Nanobody design against a Selenomonas excisionase family DNA-binding protein

The nanobody covers a mostly helical surface of this Selenomonas excisionase family protein, where nonpolar side chains lie among glutamates and arginines. All structures and outcomes here are computed predictions rather than measurements, so real binding may differ.

Target: MSKECDVLIMDDADRLLSVAEVATRMRTTQPFVRELIVCGFLGAISFGKNRRVPKSELNRFFSQYLGEDLPELLAERIAQREGCVGGGVFGVGRG

Starting nanobody: EVQLVESGGGLVQAGGSLRLSCAASGFTVSDYSMYWYRQAPGKEREWVAAIFSGGETAYADSVKGRFTISRDNSKNTVYLQMNSLKPEDTAVYYCNVRRIYDDDGYEDYWGQGTQVTVSS

The predicted pose of the binder on its target:
């Protein structure tokens, strides 16, 4: 029996990506990706304090914002909503 | 300790230019999103410009084409170049940093502000 019978072939659609992996795929920074998640542009699943992004969600995100200026959309949403909410609590009075 | 110190404000005639500086300490400006806001007397604070950790920039519609945000990582300083100034640009300008953590918590630090007055 070949060893291939024991190897699980993972469908890329089932993959959960870390913030670091998403940033790499987007050729941007982890802080930028975190802002996208917090402000509701990109969905994520919480694992305690860690975030995972399903590959299917990343593909949906790319399709939805194709042709858009993401930094502009993000800055505008931040300006319209104090402490953008993507699944956390903001406005703890720091600074 | 995070500190932001704005400078470069002053009185200028309409059509003139000013360059604001925001000197940061306690963090590296290129690691976070940096913002300029302004507040005119009796009005709510409004966003003016942003520079994200990757260097991407964004501007409010009211200042597009006239203002440019930039940074000098060697001086840990963010700038706002303001050209073609109008009386309605008169405000206190604030530098701001937003740091978002893994647990969706954030820190939001503001400078003391610098006054810009544009006379007609």
């Amino acid at each position: 029996m070949s060893k291939e019978c024991d190897v699980l072939i993972m469908d890329d659609a089932d993959r959960l990506l870390s913030v670091a992996e998403v940033a790499t795929r987007m050729r941007t920074t982890q802080p930028f990706v975190r802002e996208l998640i917090v402000c509701g542009f990109l969905g994520a699943i919480s694992f305690g304090k860690n975030r995972r992004v399903p590959k299917s969600e990343l593909n949906r995100f790319f399709s939805q914002y194709l042709g858009e200026d993401l930094p502009e959309l993000l800055a505008e949403r931040i300006a319209q909503r104090e402490g953008c909410v993507g699944g956390g609590v903001f406005g703890v009075g720091r600074g | 300790e995070v500190q932001l110190v704005e400078s470069g404000g002053g009185l200028v005639q309409a059509g003139g230019s000013l360059r604001l500086s925001c000197a940061a300490s306690g963090f590296t400006v290129s690691d976070y999103s940096m913002y300029w806001y302004r507040q005119a007397p009796g009005k709510e604070r409004e966003w003016v410009a942003a520079i994200f950790s990757g260097g991407e920039t964004a501007y409010a519609d009211s200042v597009k084409g006239r203002f440019t945000i930039s940074r000098d990582n060697s001086k840990n300083t963010v700038y706002l170049q303001m050209n073609s100034l109008k009386p309605e640009d008169t405000a206190v300008y604030y530098c701001n940093v937003r740091r978002i953590y893994d647990d969706d918590g954030y820190e939001d630090y503001w400078g003391q502000g610098t006054q810009v007055t544009v006379s007609s």

Numbering is sequential along each chain, with no antibody scheme. Each candidate is made from and compared with the working design, meaning the best so far.

1. D103W in CDR3 is a predicted gain. The aspartate only grazes target K49, whereas tryptophan lies against target V19, R34, I37, V38 and R51 and hydrogen-bonds to the K49 backbone. Covering this patch apparently outweighs the salt bridges lost by binder D102, D104 and E107. W103 is carried forward.

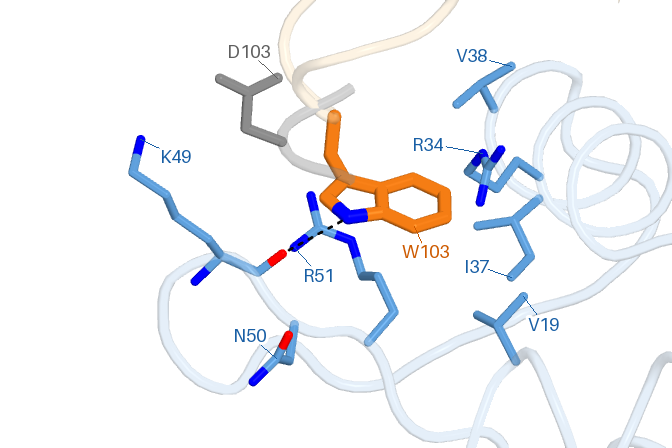
D103W, with the old side chain gray, the new one orange, and target residues including V19, R34, I37 and R51 blue. Each close-up shows one of several predicted models, with close polar atoms joined by dashes; the text counts only contacts that most of the models share.

2. A58N in CDR2 is far inferior by the score. Alanine rests against target E72; asparagine also reaches A75, but binder E56 loses its hydrogen bond to target T28. A larger, polar group may fit poorly this close to the helix, so A58 stays.

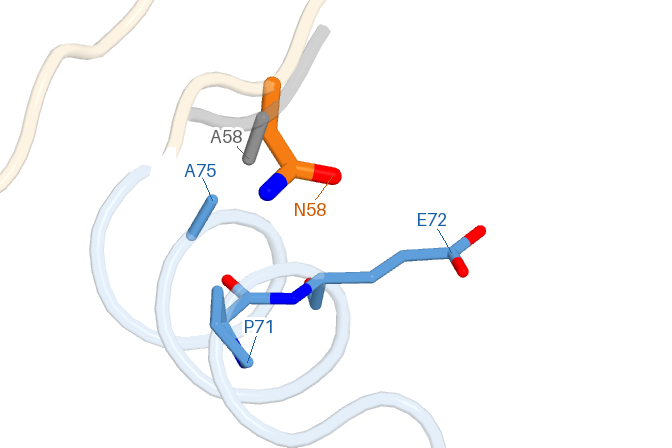
A58N beside target P71, E72 and A75.

3. With T57I/R99P/G105Y, the modelled interaction gets stronger and the pose shifts. In CDR3, G105 only brushes target V85, while tyrosine meets V38, C39 and C84 and hydrogen-bonds to target E35. CDR2 position 57 still skims target P71, and CDR3 position 99 has no steady contact before or after. The tyrosine is a plausible contributor, but this candidate cannot separate the replacements. All three are kept.

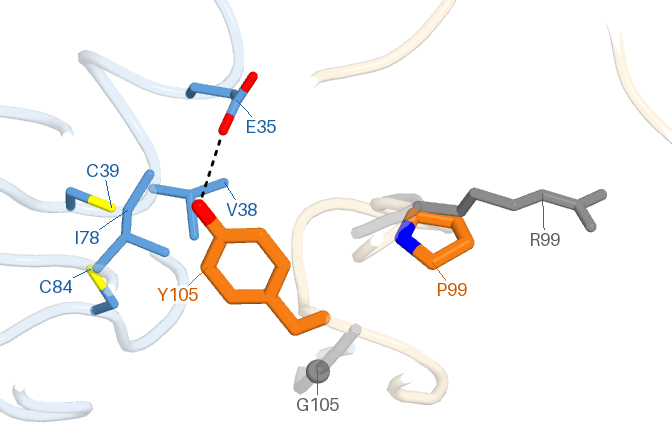
G105Y and R99P, with the old binder laid onto the new pose, near target E35, V38, C39 and C84.

4. W103E is expected to be a much weaker binder. Glutamate retains contact with target R51 but gives up V19, R34, I37 and the K49 backbone hydrogen bond. Although the nearby positive charges might seem to invite an acid, this patch appears to prefer a broad ring, consistent with tryptophan also beating aspartate. W103 stays.

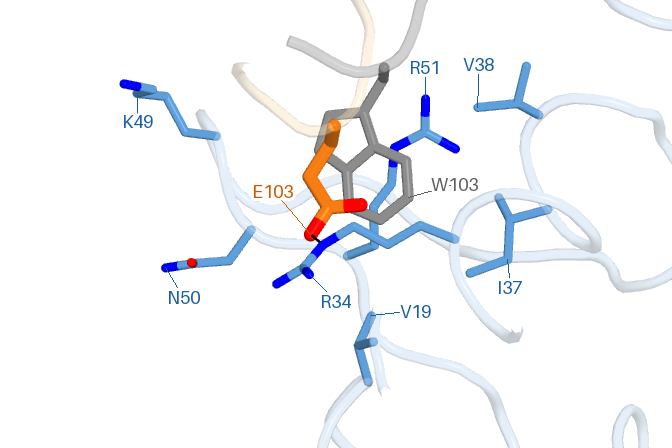
W103E among target V19, R34, I37, K49 and R51.

5. Y35F in CDR1 is superior by the score. Removing the hydroxyl costs a hydrogen bond to target E35, but the ring keeps target I78 and adds A75, while binder W47 gains a hydrogen bond to target E76. Nonpolar fit against this helix seems to matter more than the hydroxyl. F35 joins the working design.

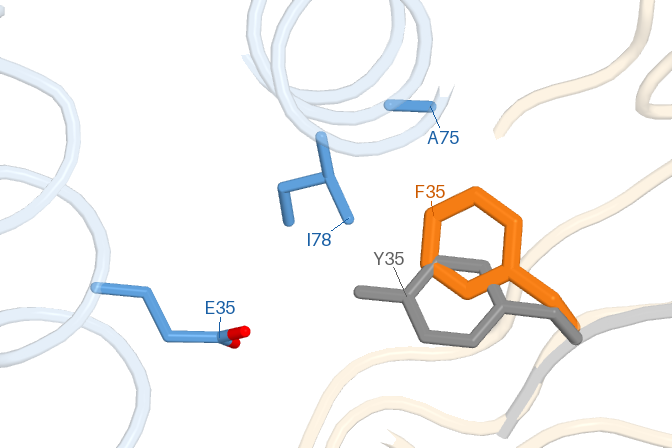
Y35F with target E35, A75 and I78.

6. F52L in CDR2 brings a large predicted loss. Phenylalanine contacts target F32, P71, L74 and A75, and leucine keeps all but A75. Neighboring binder S53 also loses its hydrogen bond to target T29 and its contact with P31. The flat ring probably both fills this site and positions the loop, and it is retained.

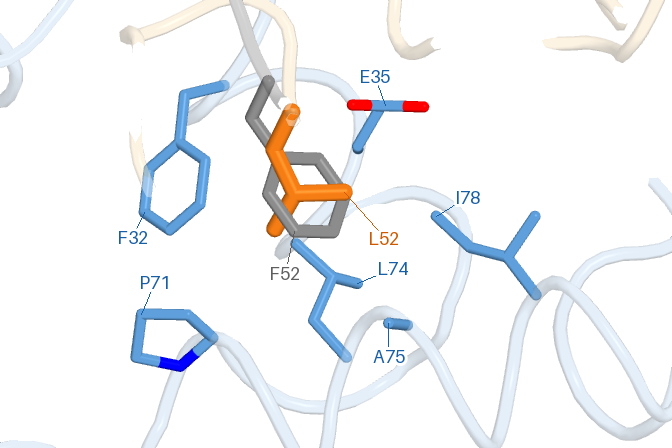
F52L amid target F32, P71, L74 and A75.

7. Y105M leaves the modelled interaction about the same. Tyrosine's contacts with target V38, C39 and C84 disappear, and methionine merely brushes G88. Those contacts therefore look dispensable, which cautions against crediting tyrosine alone for candidate 3. The working design keeps Y105.

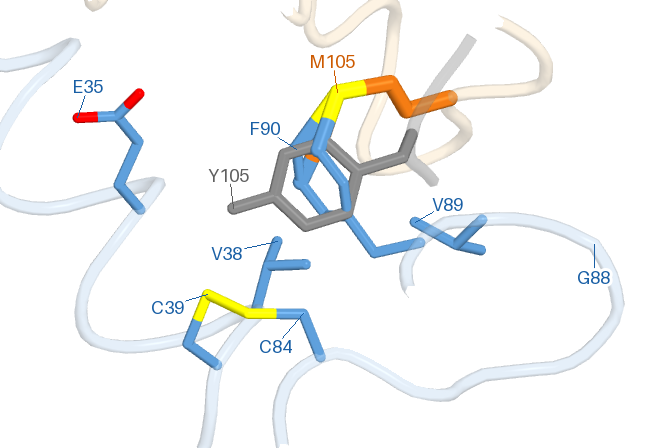
Y105M with target V38, C39, C84 and G88.

8. D104V in CDR3 is roughly level by the score. Aspartate sits at the edge of target G86, and valine finds no consistent partner, so there seems little to gain or lose here. Binder R98 loses contact with target R81 at no evident cost. D104 stays.

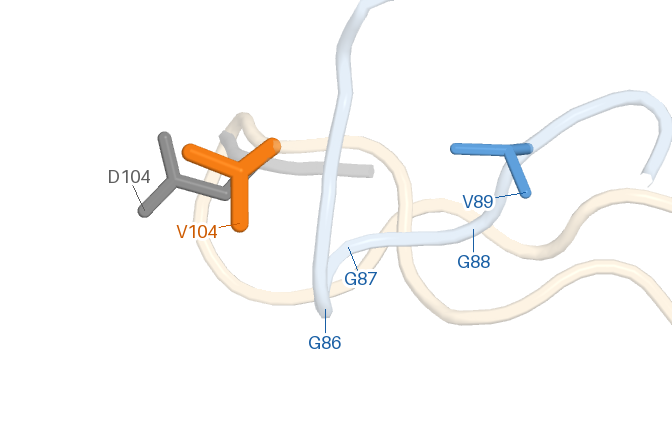
D104V and target G86, G87, G88 and V89.

9. A50L in CDR2 is much less likely to bind, by the model. Leucine presses against target A75, which alanine hardly reaches. However, binder F35 loses that same A75, binder A58 loses target P71, and the bond from binder W47 to target E76 breaks. The extra bulk probably crowds its neighbors off the helix, so A50 is kept.

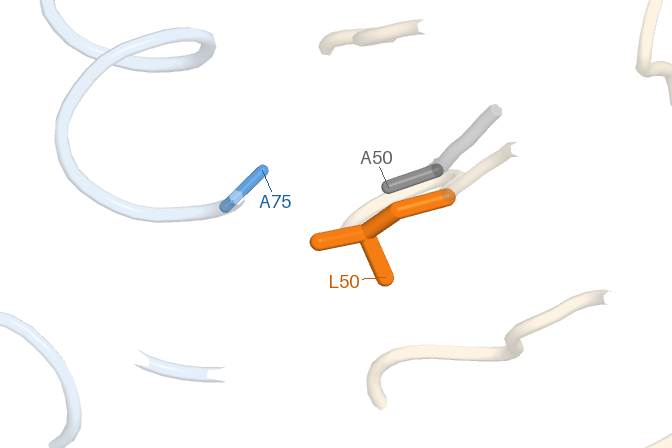
A50L next to target A75.

10. I100V in CDR3 produces no clear predicted change. Isoleucine lies against target R34, E35 and V38, while the shorter valine only grazes the last two. The thinner contact is not reflected in the outcome. I100 remains.

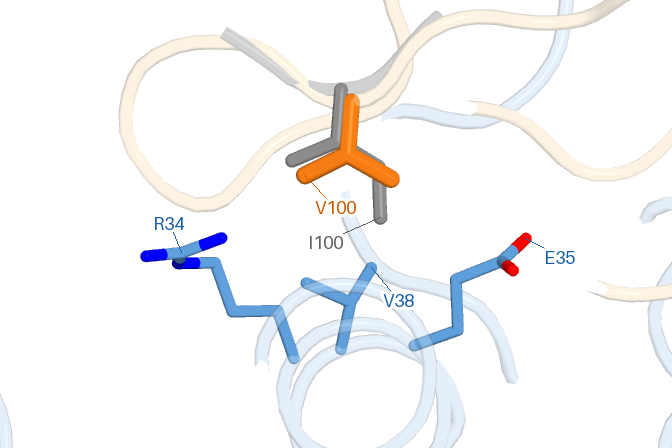
I100V facing target R34, E35 and V38.

11. G54S/Y59E/R98Y is about as likely to bind as the working design, by the model. In CDR3, tyrosine keeps contact with target R81 while removing a like-charge pairing, and binder N96 gains a hydrogen bond to that arginine. In CDR2, position 54 loses its backbone bond to target T29, binder E56 loses its bond to target T28, and position 59 stays marginal to target E72. Gains and losses may cancel, and none of the replacements is kept.

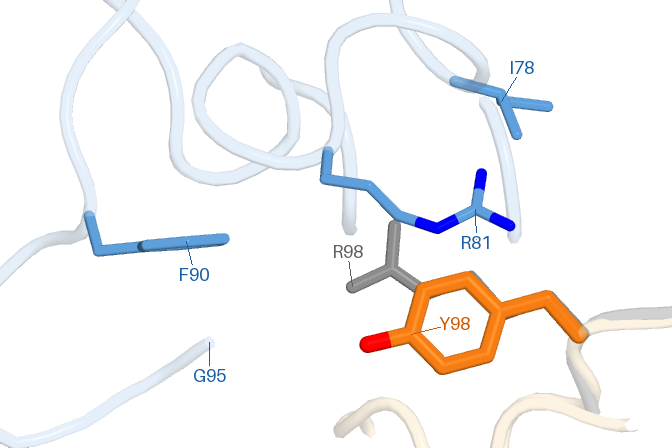
R98Y with target I78, R81 and F90.

12. D104N makes little difference to the score. Asparagine contacts target G86 more fully than aspartate does, but as with valine, removing the charge brings no evident benefit. The working design is unchanged.

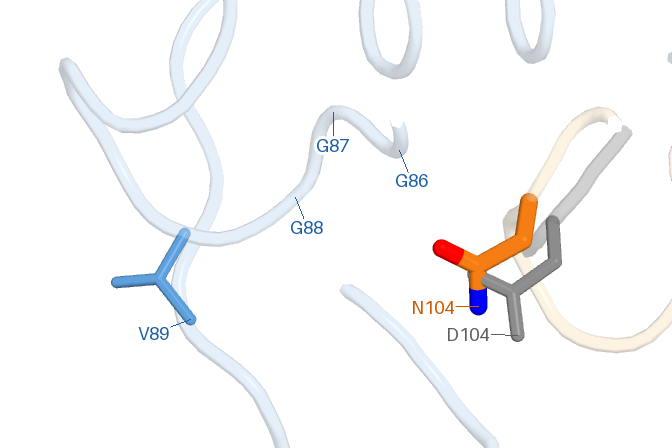
D104N alongside target G86 through V89.

13. With A50W, the modelled interaction gets much weaker. Tryptophan contacts target A75 and I78, well beyond alanine's reach. Meanwhile binder F35 loses target A75, framework Y37 loses target A79, and framework W47 loses its bond to target E76. As with leucine, bulk here seems to displace the surrounding contacts, and alanine stays.

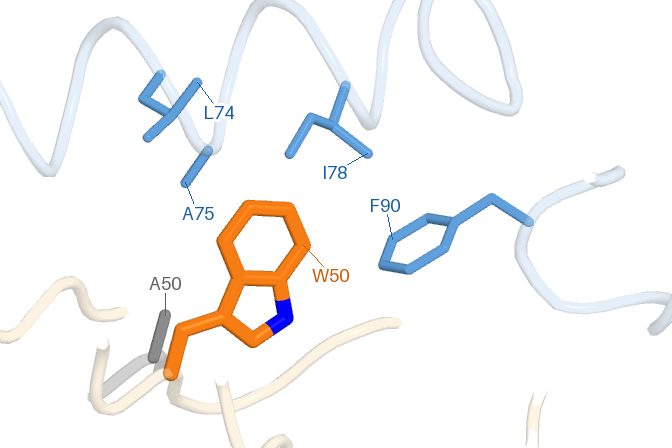
A50W near target L74, A75 and I78.

14. F52W/G54R/Y59W, all in CDR2, is a large predicted loss. W52 adds target I78 to phenylalanine's contacts, R54 trades glycine's backbone bond with target T29 for a bond to the target R27 backbone, and position 59 still only skims target E72. The pose shifts, and binder S33, W47 and S53 lose hydrogen bonds to target E35, E76 and T29, respectively. Added bulk may be responsible, but no single replacement can be blamed. The set is dropped.

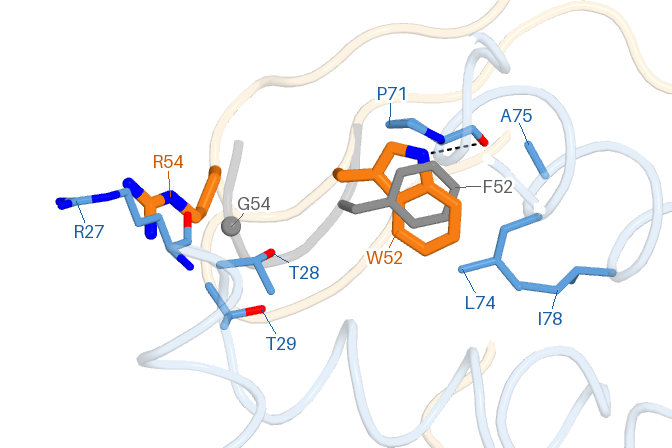
F52W and G54R with target R27, T29, P71, L74 and I78.

15. I100L is expected to bind about as well as the working design. Leucine preserves isoleucine's contacts with target R34, E35 and V38, suggesting that branching matters little here. It is not adopted.

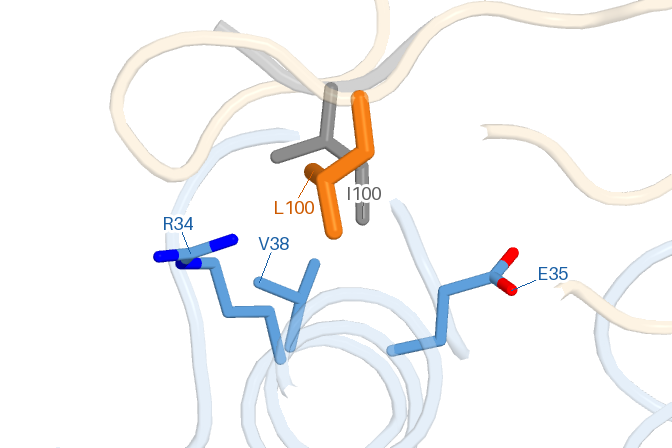
I100L beside target R34, E35 and V38.

16. For I100M, the prediction is essentially unchanged. Methionine meets target R34, E35 and V38 just as isoleucine does, so the site appears to accept nonpolar chains of several shapes. Isoleucine stays.

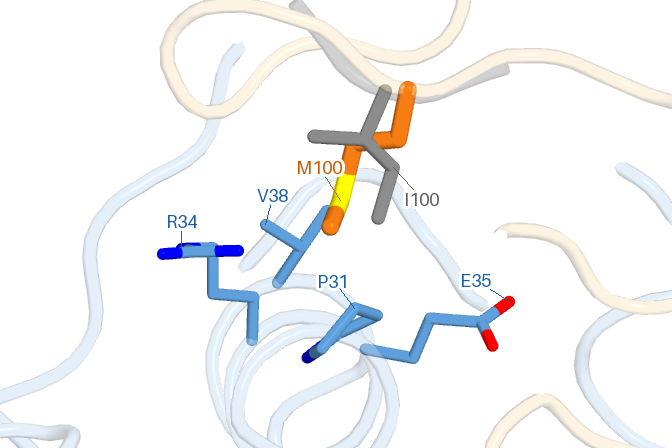
I100M with target P31, R34, E35 and V38.

17. F35W is about even by the score. Both rings contact target A75 and I78. Binder Y37 loses target A79 and binder W47 its bond to target E76, while binder F52 picks up target E35. The larger ring seems tolerated without net benefit, so F35 remains.

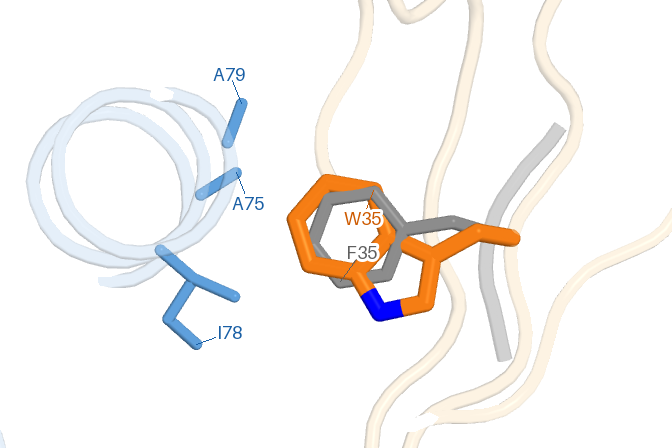
F35W near target A75, I78 and A79.

The best design overall is candidate 5, which carries Y35F/T57I/R99P/D103W/G105Y. It is expected to be a much stronger binder than the start, and its interface is predicted with confidence.

Final nanobody: EVQLVESGGGLVQAGGSLRLSCAASGFTVSDYSMFWYRQAPGKEREWVAAIFSGGEIAYADSVKGRFTISRDNSKNTVYLQMNSLKPEDTAVYYCNVRPIYDWDYYEDYWGQGTQVTVSS

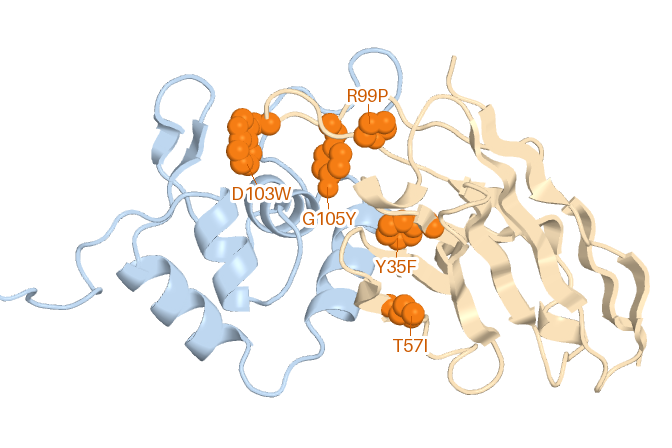
The final complex, with the target pale blue, the binder pale orange, and side chains that differ from the start as orange spheres.

The predictions favor a binder anchored by aromatic rings: tryptophan at 103 against target V19, R34, I37 and R51, and phenylalanine at 52 against target F32, P71, L74 and A75. Position 35 does best with phenylalanine or tryptophan against target A75 and I78, with framework Y37 and W47 along the same helix. Around these, binder S33 hydrogen-bonds to target E35, CDR2 bonds to target T28 and T29, and binder K64 and D108 form salt bridges with target E72 and R81.

In the model, binder position 100 accepts various medium-sized nonpolar side chains, and 104 and 105 tolerate the replacements tried. The predictions favor keeping alanine at 50 and 58, where larger residues add contacts of their own but cost others nearby. They also argue against an acid at 103, leucine at 52, and several bulky CDR2 replacements at once.